# Shaping a minibinder for an SRPBCC domain-containing protein

The binder covers a patch of loops and helix on an SRPBCC domain-containing protein from Planctomycetia, where aromatic and aliphatic side chains lie among charged ones.

Target sequence: MSELKTFEIGCVQYELEIEIKADRTVVWKALIEQPDRWWLPDFRMVDEASTVEFDVRPGGHGLIESRDGGGFLVWYTIQFYQPDEFKIYLVGNVAPDWGGPSTSNLCLSLDRRGDGSVLKLSDTHHGHVSEAYMGSLKDGWAKLFGEGLRRHVESVD

Starting minibinder, 79 residues: SKEEMIEKIIELVENFKSLDEEHRQRMKDVLREIFENDELSLEEAAALIEELADELPPGMGVLFMKIFRVMAQYQRENQ

The two are predicted to dock like this:
Amino acid sequence: MSELKTFEIGCVQYELEIEIKADRTVVWKALIEQPDRWWLPDFRMVDEASTVEFDVRPGGHGLIESRDGGGFLVWYTIQFYQPDEFKIYLVGNVAPDWGGPSTSNLCLSLDRRGDGSVLKLSDTHHGHVSEAYMGSLKDGWAKLFGEGLRRHVESVD
Amino acid sequence: SKEEMIEKIIELVENFKSLDEEHRQRMKDVLREIFENDELSLEEAAALIEELADELPPGMGVLFMKIFRVMAQYQRENQ
């Protein structure tokens, strides 16, 4: 016997800035073309041996993690892609099984800062969210971009 | 079985590379205590797990998603 299940809904936003000692063009190339090189193993939801790629074509699959002969996860679809301004806006869904239902609007941009770049991240979740869980996700993205992406880019002289 | 669910969840914690040994052991202990409490529903257990986020080092969001996935699978198999 199934009944309607209701969820309290909300909207929570956080922002991050990650300084990277490299030119915006170098950072952008790594961000868009090389996600498999910096997407940390702990962040692989499909399989430790999965691949992560961006398909930035109009109507493409977006940011997808997949395993040959296995499953896949669409981390984000792409709402807006403007590479000459170093901006990409992403939309991702969190299934009820994973703590949702909710939707993430993740906006990434790169600006110049000193001799390098700053990656600006704005993430807004709406739907079934809690502040504690959102804090954990914020810290996760800070690690992925601050340790994964930054370390990858800065290892290339 | 519930025991299989618990073992899968503990394995997720064991394999999470970003967790130092002190926090890993504390998390395993708390999760066992939560799931071995027969008075808690899975929904109540999930709420308690979300509260753990304030006590843990950064970067745990994906681990919680993995844990919730295992719990949801168990719940569907035991309806």

Structures and outcomes are computed rather than measured, with each outcome reflecting how a structure prediction model rates the interface. Every trial modifies the current lead, initially the starting design, and its changes carry forward only if it scores above that lead.

## Trial 1: p.Ser18Ala/p.Ala72Pro/p.Arg76Gln

Problem: Binder Ser18 hydrogen-bonds to target Asp42 and Lys143, while Ala72 touches target Asp97 and Arg76 forms a salt bridge with it. What follows replacing all three?

Solution: The variant scores below the start and cannot be placed reliably. Lost polar bonds or proline distorting helix 4 could be responsible.

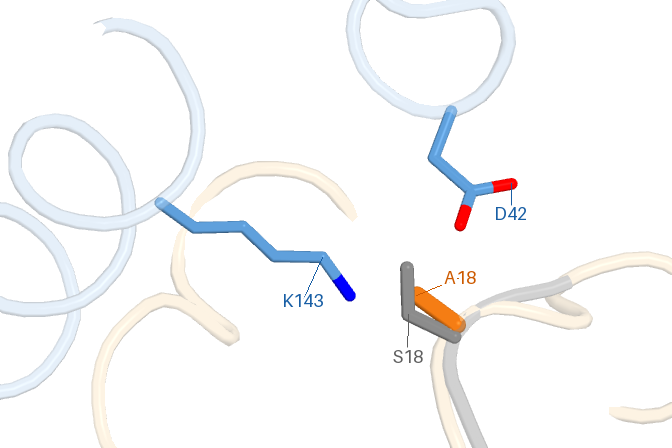
The p.Ser18Ala change, overlaid on the earlier pose near target Asp42 and Lys143, with old side chains gray, new ones orange and target residues blue. Dashes in these pictures mark polar contacts in a single prediction; the text counts only contacts that most of the models share.

## Trial 2: p.Ser18Met/p.Pro58Val/p.Phe68Asp

Problem: Besides Ser18, this alters binder Pro58, against target Asp139, and Phe68, against target Trp98 and Gly99. How does it fare?

Solution: It also scores below the start, its position uncertain. Methionine lacks serine's hydroxyl, and aspartate probably suits the tryptophan surface poorly.

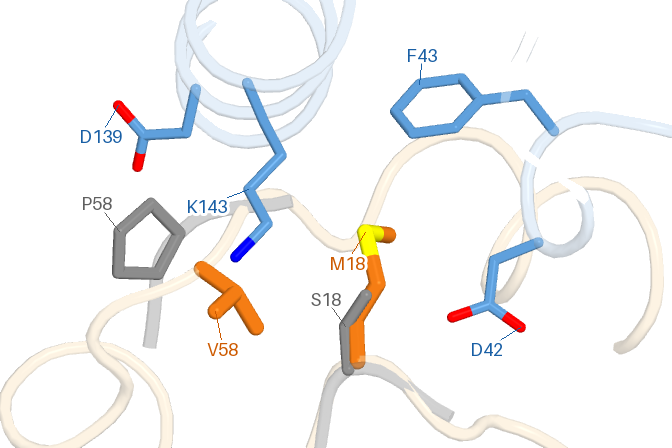
Changes p.Ser18Met/p.Pro58Val near target Asp42, Asp139 and Lys143.

## Trial 3: p.Ala53Leu/p.Phe64Leu/p.Arg69Asn

Problem: Binder Ala53 grazes target Ala132, and Phe64 grazes target Tyr133 and Ser136. Arg69 rests on target Trp98 and forms a backbone hydrogen bond with target Asp97. What happens?

Solution: Scoring above the start, this becomes the current lead. Leu64 packs against target Tyr133, Leu53 brushes target Ser136, and Asn69 keeps arginine's contacts. Binder Lys17 gains a salt bridge to target Glu48, though two hydrogen bonds disappear elsewhere. Leucine may fit the tyrosine better, but no change is isolated.

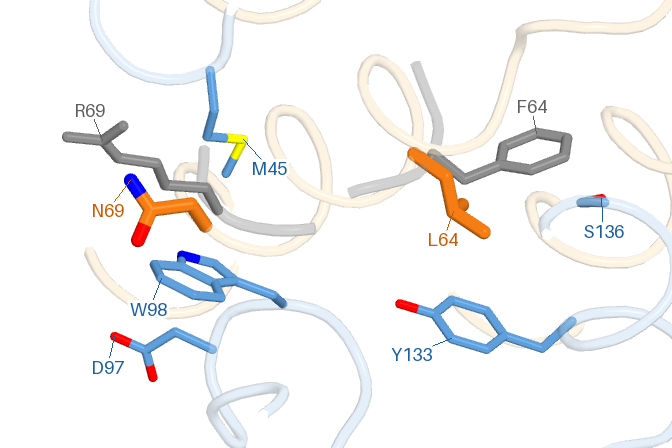
Changes p.Arg69Asn/p.Phe64Leu near target Asp97, Trp98 and Tyr133.

## Trial 4: p.Ser18Phe

Problem: What if an aromatic ring replaces the binder's loop serine, which bonds to target Asp42 and Lys143?

Solution: The design scores far below the current lead, with no dependable pose. This charged spot apparently prefers a small hydrogen-bonding side chain, consistent with both earlier serine replacements.

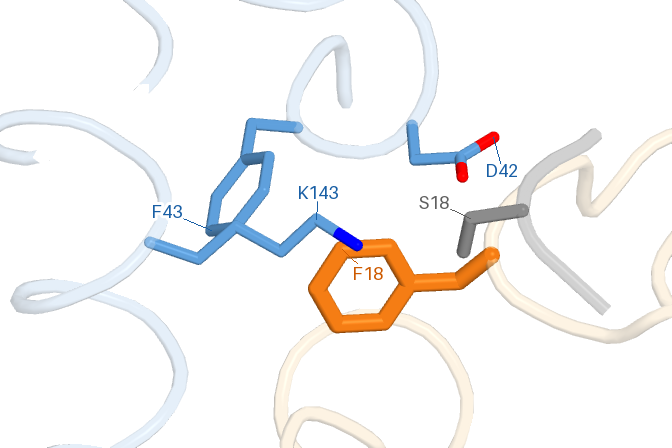
The p.Ser18Phe change near target Asp42, Phe43 and Lys143.

## Trial 5: p.Leu64Ile

Problem: Binder Leu64 lies against target Tyr133. How does its isomer compare?

Solution: The two score about level, so leucine stays. Ile64 makes no consistent contact, while binder Leu53 settles against target Ser136. The tyrosine contact here seems dispensable.

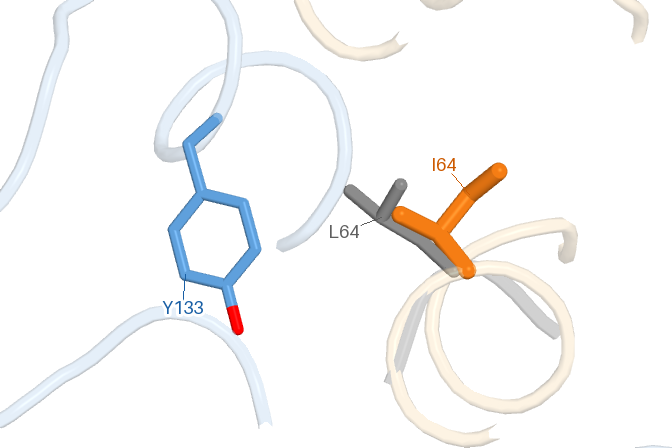
The p.Leu64Ile change beside target Tyr133.

## Trial 6: p.Glu50Leu/p.Phe68Lys/p.Asn69Gln

Problem: Binder Glu50 hydrogen-bonds to target Ser130 and touches Tyr133; Phe68 and Asn69 both meet target Trp98. What do their replacements bring?

Solution: The result scores below the current lead. Leu50 loses contact, and Lys68 only skims target Asp97 and Tyr133. These losses probably outweigh Gln69's added hydrogen bond to target Trp98.

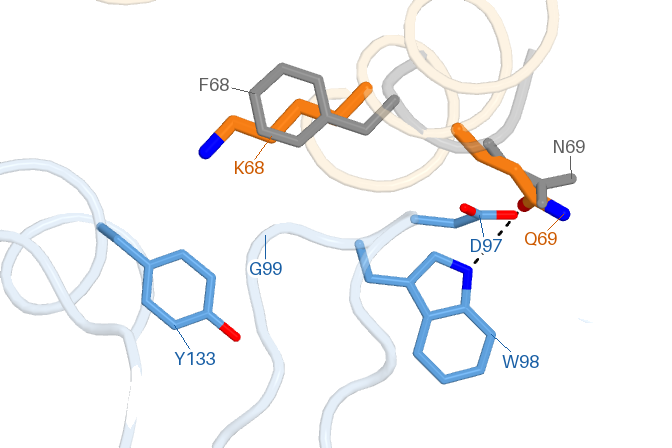
Changes p.Phe68Lys/p.Asn69Gln near target Asp97, Trp98 and Tyr133.

## Trial 7: p.Phe16Tyr/p.Met65Ile/p.Lys66Tyr

Problem: Binder Phe16 touches target Asp42, and Met65 nestles against target Met45, Trp98 and Tyr133. Lys66 meets target Met45 and bonds to the Arg44 backbone. Where does this variant land?

Solution: It scores far below the current lead, without a trustworthy placement. Branched isoleucine may lack methionine's reach, and tyrosine may not reproduce lysine's bond.

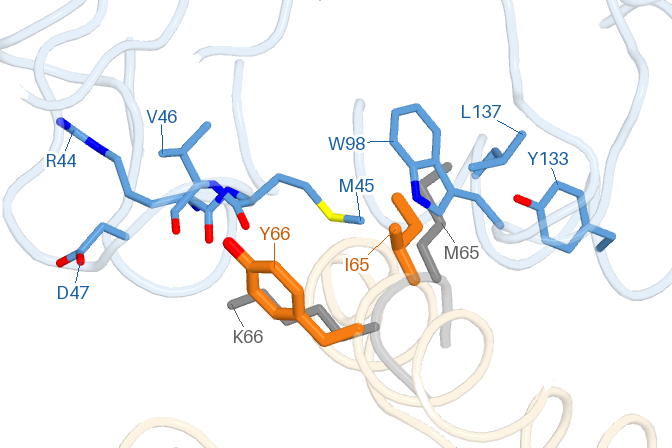
Changes p.Met65Ile/p.Lys66Tyr, overlaid on the earlier pose near target Arg44, Met45 and Trp98.

## Trial 8: p.Leu53Phe

Problem: Binder Leu53, in helix 3, only brushes target Ser136. Does a ring matter here?

Solution: The variant scores about even with the current lead and is not kept. Phenylalanine makes the same glancing contact, suggesting a tolerant edge position.

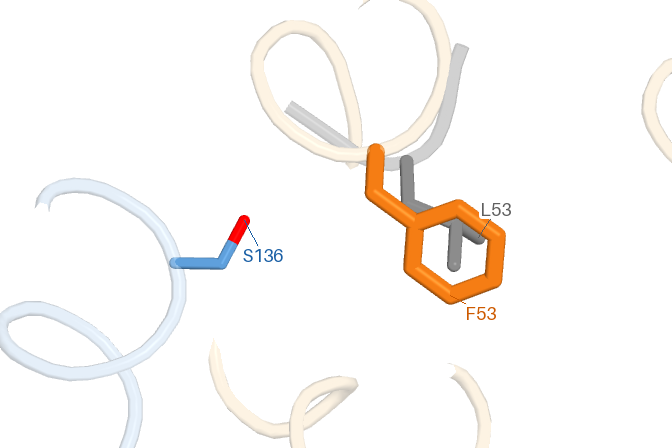
The p.Leu53Phe change beside target Ser136.

## Trial 9: p.Val62Lys

Problem: Binder Val62, in helix 4, sits against target Phe43 and Met45. What does lysine do?

Solution: This single change scores far below the current lead and leaves the docking unresolved. A long, charged side chain probably cannot settle into this nonpolar spot.

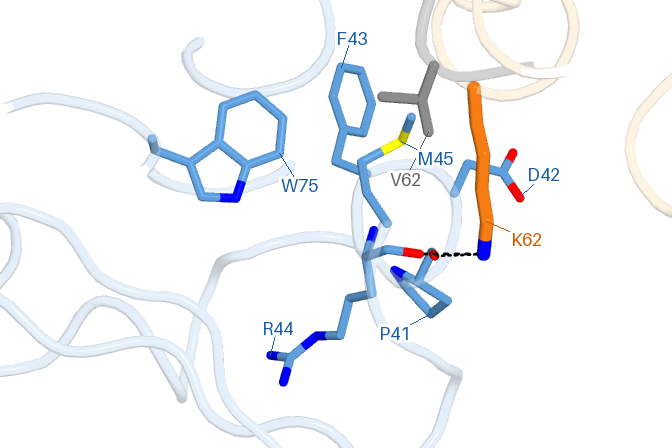
The p.Val62Lys change near target Phe43, Met45 and Trp75.

## Trial 10: p.Phe16Glu/p.Val62Phe

Problem: How do glutamate at binder position 16, which touches target Asp42, and phenylalanine in Val62's nonpolar site compare?

Solution: The pair scores below the current lead, with no convincing pose. Glutamate may repel the aspartate, or the ring may overfill valine's space.

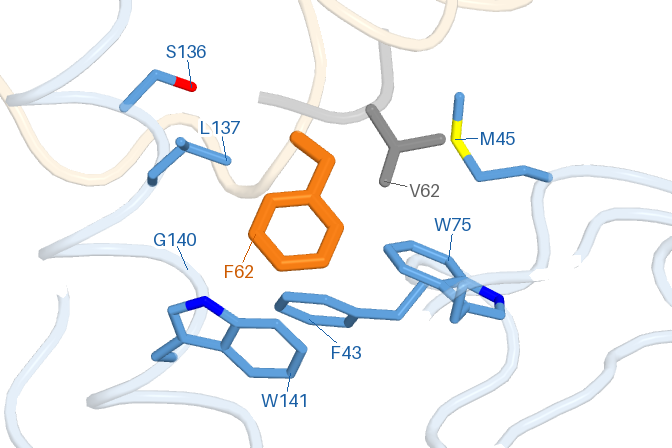
The p.Val62Phe change near target Phe43, Met45 and Leu137.

## Trial 11: p.Pro58Asn

Problem: Binder Pro58 leans on target Asp139 from a loop. What does asparagine change?

Solution: It roughly ties with the current lead, so proline remains. Asn58 keeps the contact, while binder Lys17 loses its bridge to target Glu48. Neither the ring nor that bridge appears essential.

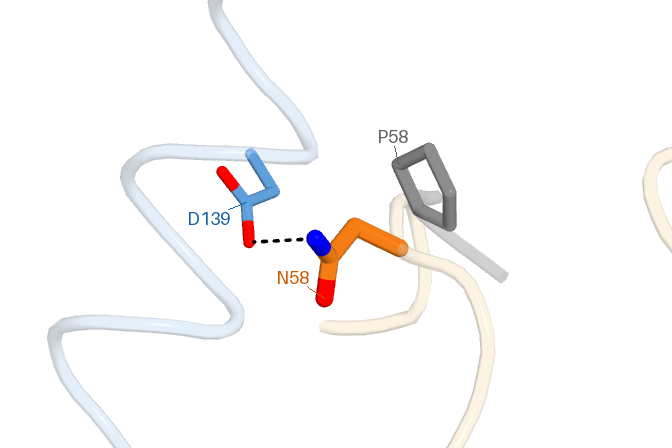
The p.Pro58Asn change beside target Asp139.

## Trial 12: p.Phe16Tyr/p.Pro58Arg/p.Val62His/p.Phe68Gly

Problem: These binder positions touch target Asp42, Asp139, Phe43/Met45 and Trp98/Gly99, respectively. What comes of altering them together?

Solution: The variant scores far below the current lead and has no reliable orientation. Polar histidine at 62 and the missing ring at 68 are plausible causes.

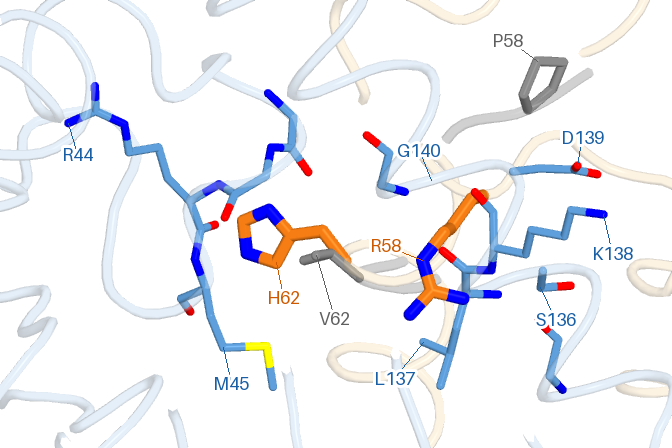
Changes p.Val62His/p.Pro58Arg, overlaid on the earlier pose near target Phe43, Met45 and Asp139.

## Trial 13: p.Leu64Asp/p.Phe68Gly

Problem: Binder Leu64 and Phe68 cover target Tyr133, Trp98 and Gly99. How do aspartate and glycine perform?

Solution: They score below the current lead, and the placement is doubtful. Both remove nonpolar surface facing aromatic rings and may also destabilize helix 4.

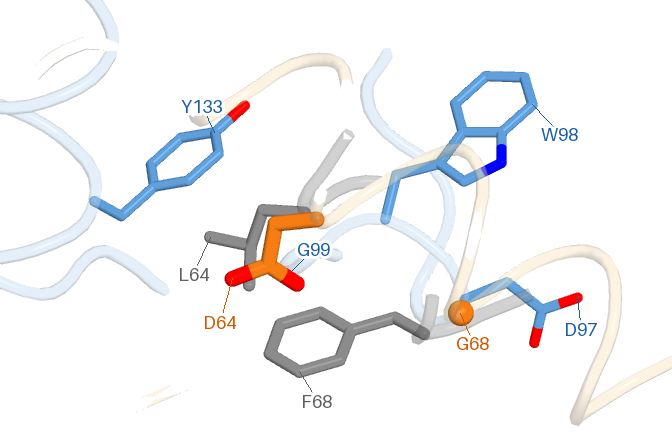
Changes p.Phe68Gly/p.Leu64Asp near target Trp98, Gly99 and Tyr133.

## Trial 14: p.Asn15Tyr/p.Lys66Tyr/p.Asn69His

Problem: Binder Asn15 skims target Asp42 and Glu48, while Lys66 and Asn69 bond to the target backbone at Arg44 and Asp97. What do three rings do here?

Solution: The design scores far below the current lead, with no credible pose. It shares Tyr66 with trial 7, making that change a suspect, though never tested alone.

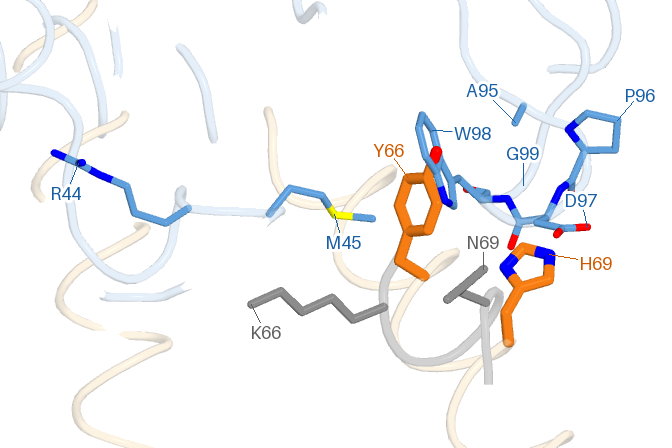
Changes p.Asn69His/p.Lys66Tyr, overlaid on the earlier pose near target Arg44, Met45 and Asp97.

## Trial 15: p.Gly61Ile/p.Asn69Gly

Problem: Binder Gly61 has no consistent contact, and Asn69 meets target Asp97 and Trp98. What if helix 4 gains one side chain and loses another?

Solution: The variant scores far above the current lead and replaces it. Ile61 packs against target Phe43, Tyr133, Ser136 and Leu137, plausibly filling a hydrophobic hollow. Gly69 gives up the tryptophan contact but keeps its backbone bond, which needs no side chain. Neither change is isolated. Binder Asp54 now lies near the like-charged target Asp139.

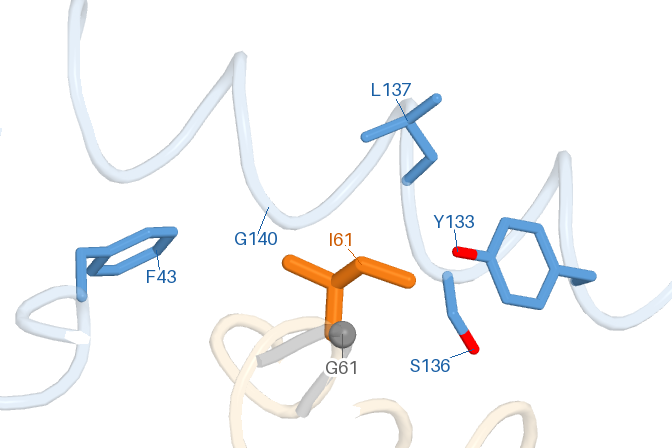
The p.Gly61Ile change near target Phe43, Tyr133, Ser136 and Leu137.

## Trial 16: p.Lys2Leu/p.Lys17Arg/p.Val30Gly/p.Leu64Met

Problem: Binder Lys2 and Val30 make no lasting target contact, Lys17 bonds to target Asp42 and Glu48, and Leu64 touches target Tyr133. How does this set compare?

Solution: It scores below the current lead. Arg17 keeps the salt bridge but not the backbone bond, and binder Glu50 releases target Ser130. Met64 and Ile61 add contacts with target Ser136, apparently too little compensation. Gly30 might also weaken helix 2.

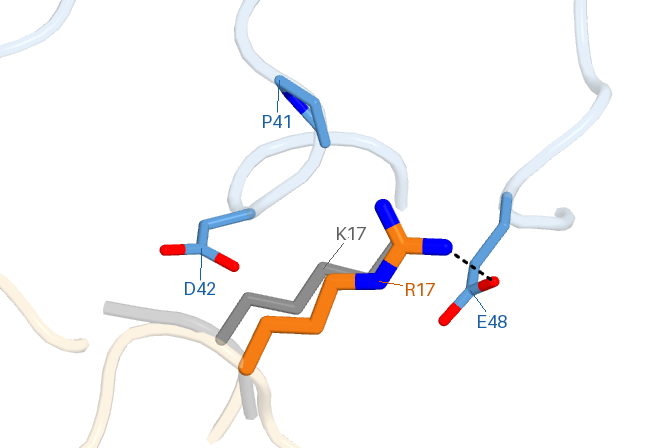
The p.Lys17Arg change near target Pro41, Asp42 and Glu48.

## Trial 17: p.Asp54Ala

Problem: Binder Asp54, in helix 3, rests on target Ala132, close to target Asp139. What does alanine do?

Solution: It scores above the current lead and carries forward. Ala54 just brushes target Ala132 and Ser136. Relief of charge repulsion is the likely reason, since the gain comes despite binder Lys17 and Ser18 losing backbone bonds to target Asp42, and Lys17 its salt bridge.

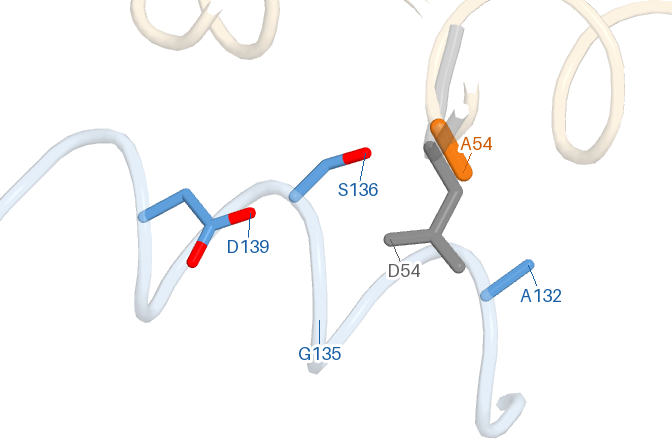
The p.Asp54Ala change near target Ala132, Ser136 and Asp139.

## Trial 18: p.Glu50Gln/p.Ile61Val/p.Met65Leu/p.Lys66Pro

Problem: Binder Glu50 and Lys66 bond to target Ser130 and Arg44, Ile61 occupies its hollow, and Met65 touches target Met45 and Trp98. What follows these substitutions?

Solution: The design scores far below the current lead and cannot be positioned with confidence. Proline probably disrupts helix 4, and shorter side chains at 61 and 65 may leave gaps.

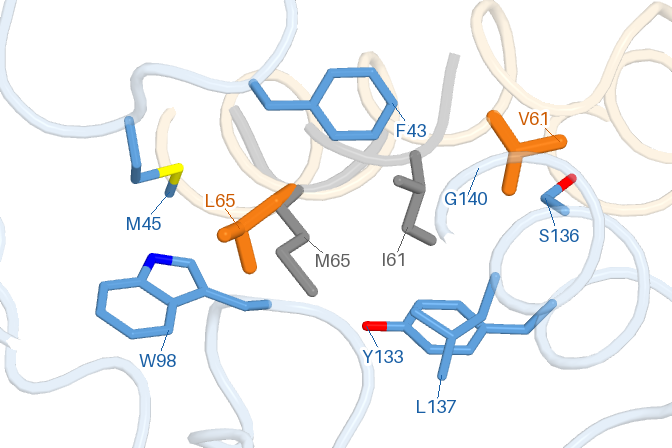
Changes p.Met65Leu/p.Ile61Val, overlaid on the earlier pose near target Met45, Trp98 and Leu137.

## Trial 19: p.Lys17Gln/p.Leu53Ala/p.Leu56Phe/p.Leu64Ile

Problem: Binder Lys17 and Leu56 now lack stable target contacts, Leu53 grazes target Ser136, and Leu64 meets target Tyr133. How does this combination fare?

Solution: It scores above the current lead and takes its place. Gln17 touches target Pro41 and bonds through its backbone to Asp42. Binder Ser18 regains bonds to target Asp42 and Lys143, and Glu50 meets target Tyr133, though Ile61 loses target Phe43. Ala53 and Ile64 make only light contact, and Phe56 none consistently. A better-seated loop may explain the gain, but credit remains shared.

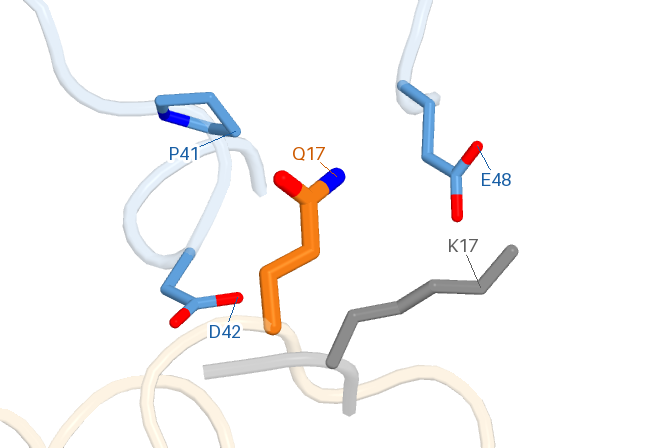
The p.Lys17Gln change near target Pro41, Asp42 and Glu48.

## What the predictions favor

The best design, from trial 19, scores far above the start and has a confidently predicted interface. Its net changes are p.Lys17Gln/p.Asp54Ala/p.Leu56Phe/p.Gly61Ile/p.Phe64Ile/p.Arg69Gly.

Final sequence: SKEEMIEKIIELVENFQSLDEEHRQRMKDVLREIFENDELSLEEAAALIEELAAEFPPGMIVLIMKIFGVMAQYQRENQ

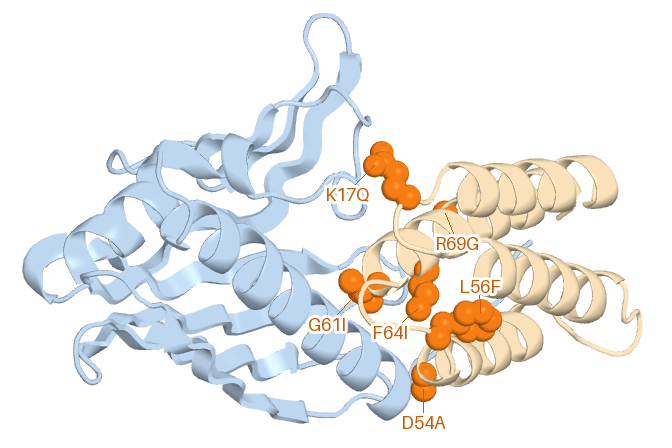
The final complex, with the target pale blue, the binder pale orange and side chains that differ from the start as orange spheres.

The predictions favor a hydrophobic face on binder helix 4: Ile61 against target Tyr133 and Leu137, compact Val62 against target Phe43 and Met45, and flexible Met65 and aromatic Phe68 against target Trp98.

Around it, they favor polar anchors: binder Ser18 to target Asp42 and Lys143, Glu50 to target Ser130, Lys66 to the target Arg44 backbone, and Arg76 and the backbone of position 69 to target Asp97. Binder positions 53, 58 and 64 tolerate some variation.

The clearest things to avoid, each tested alone, are a bulky ring at binder position 18, lysine at 62, and an acid at 54 near target Asp139. Combined changes also argue, less directly, against proline within helix 4, tyrosine at 66 and losing the ring at 68.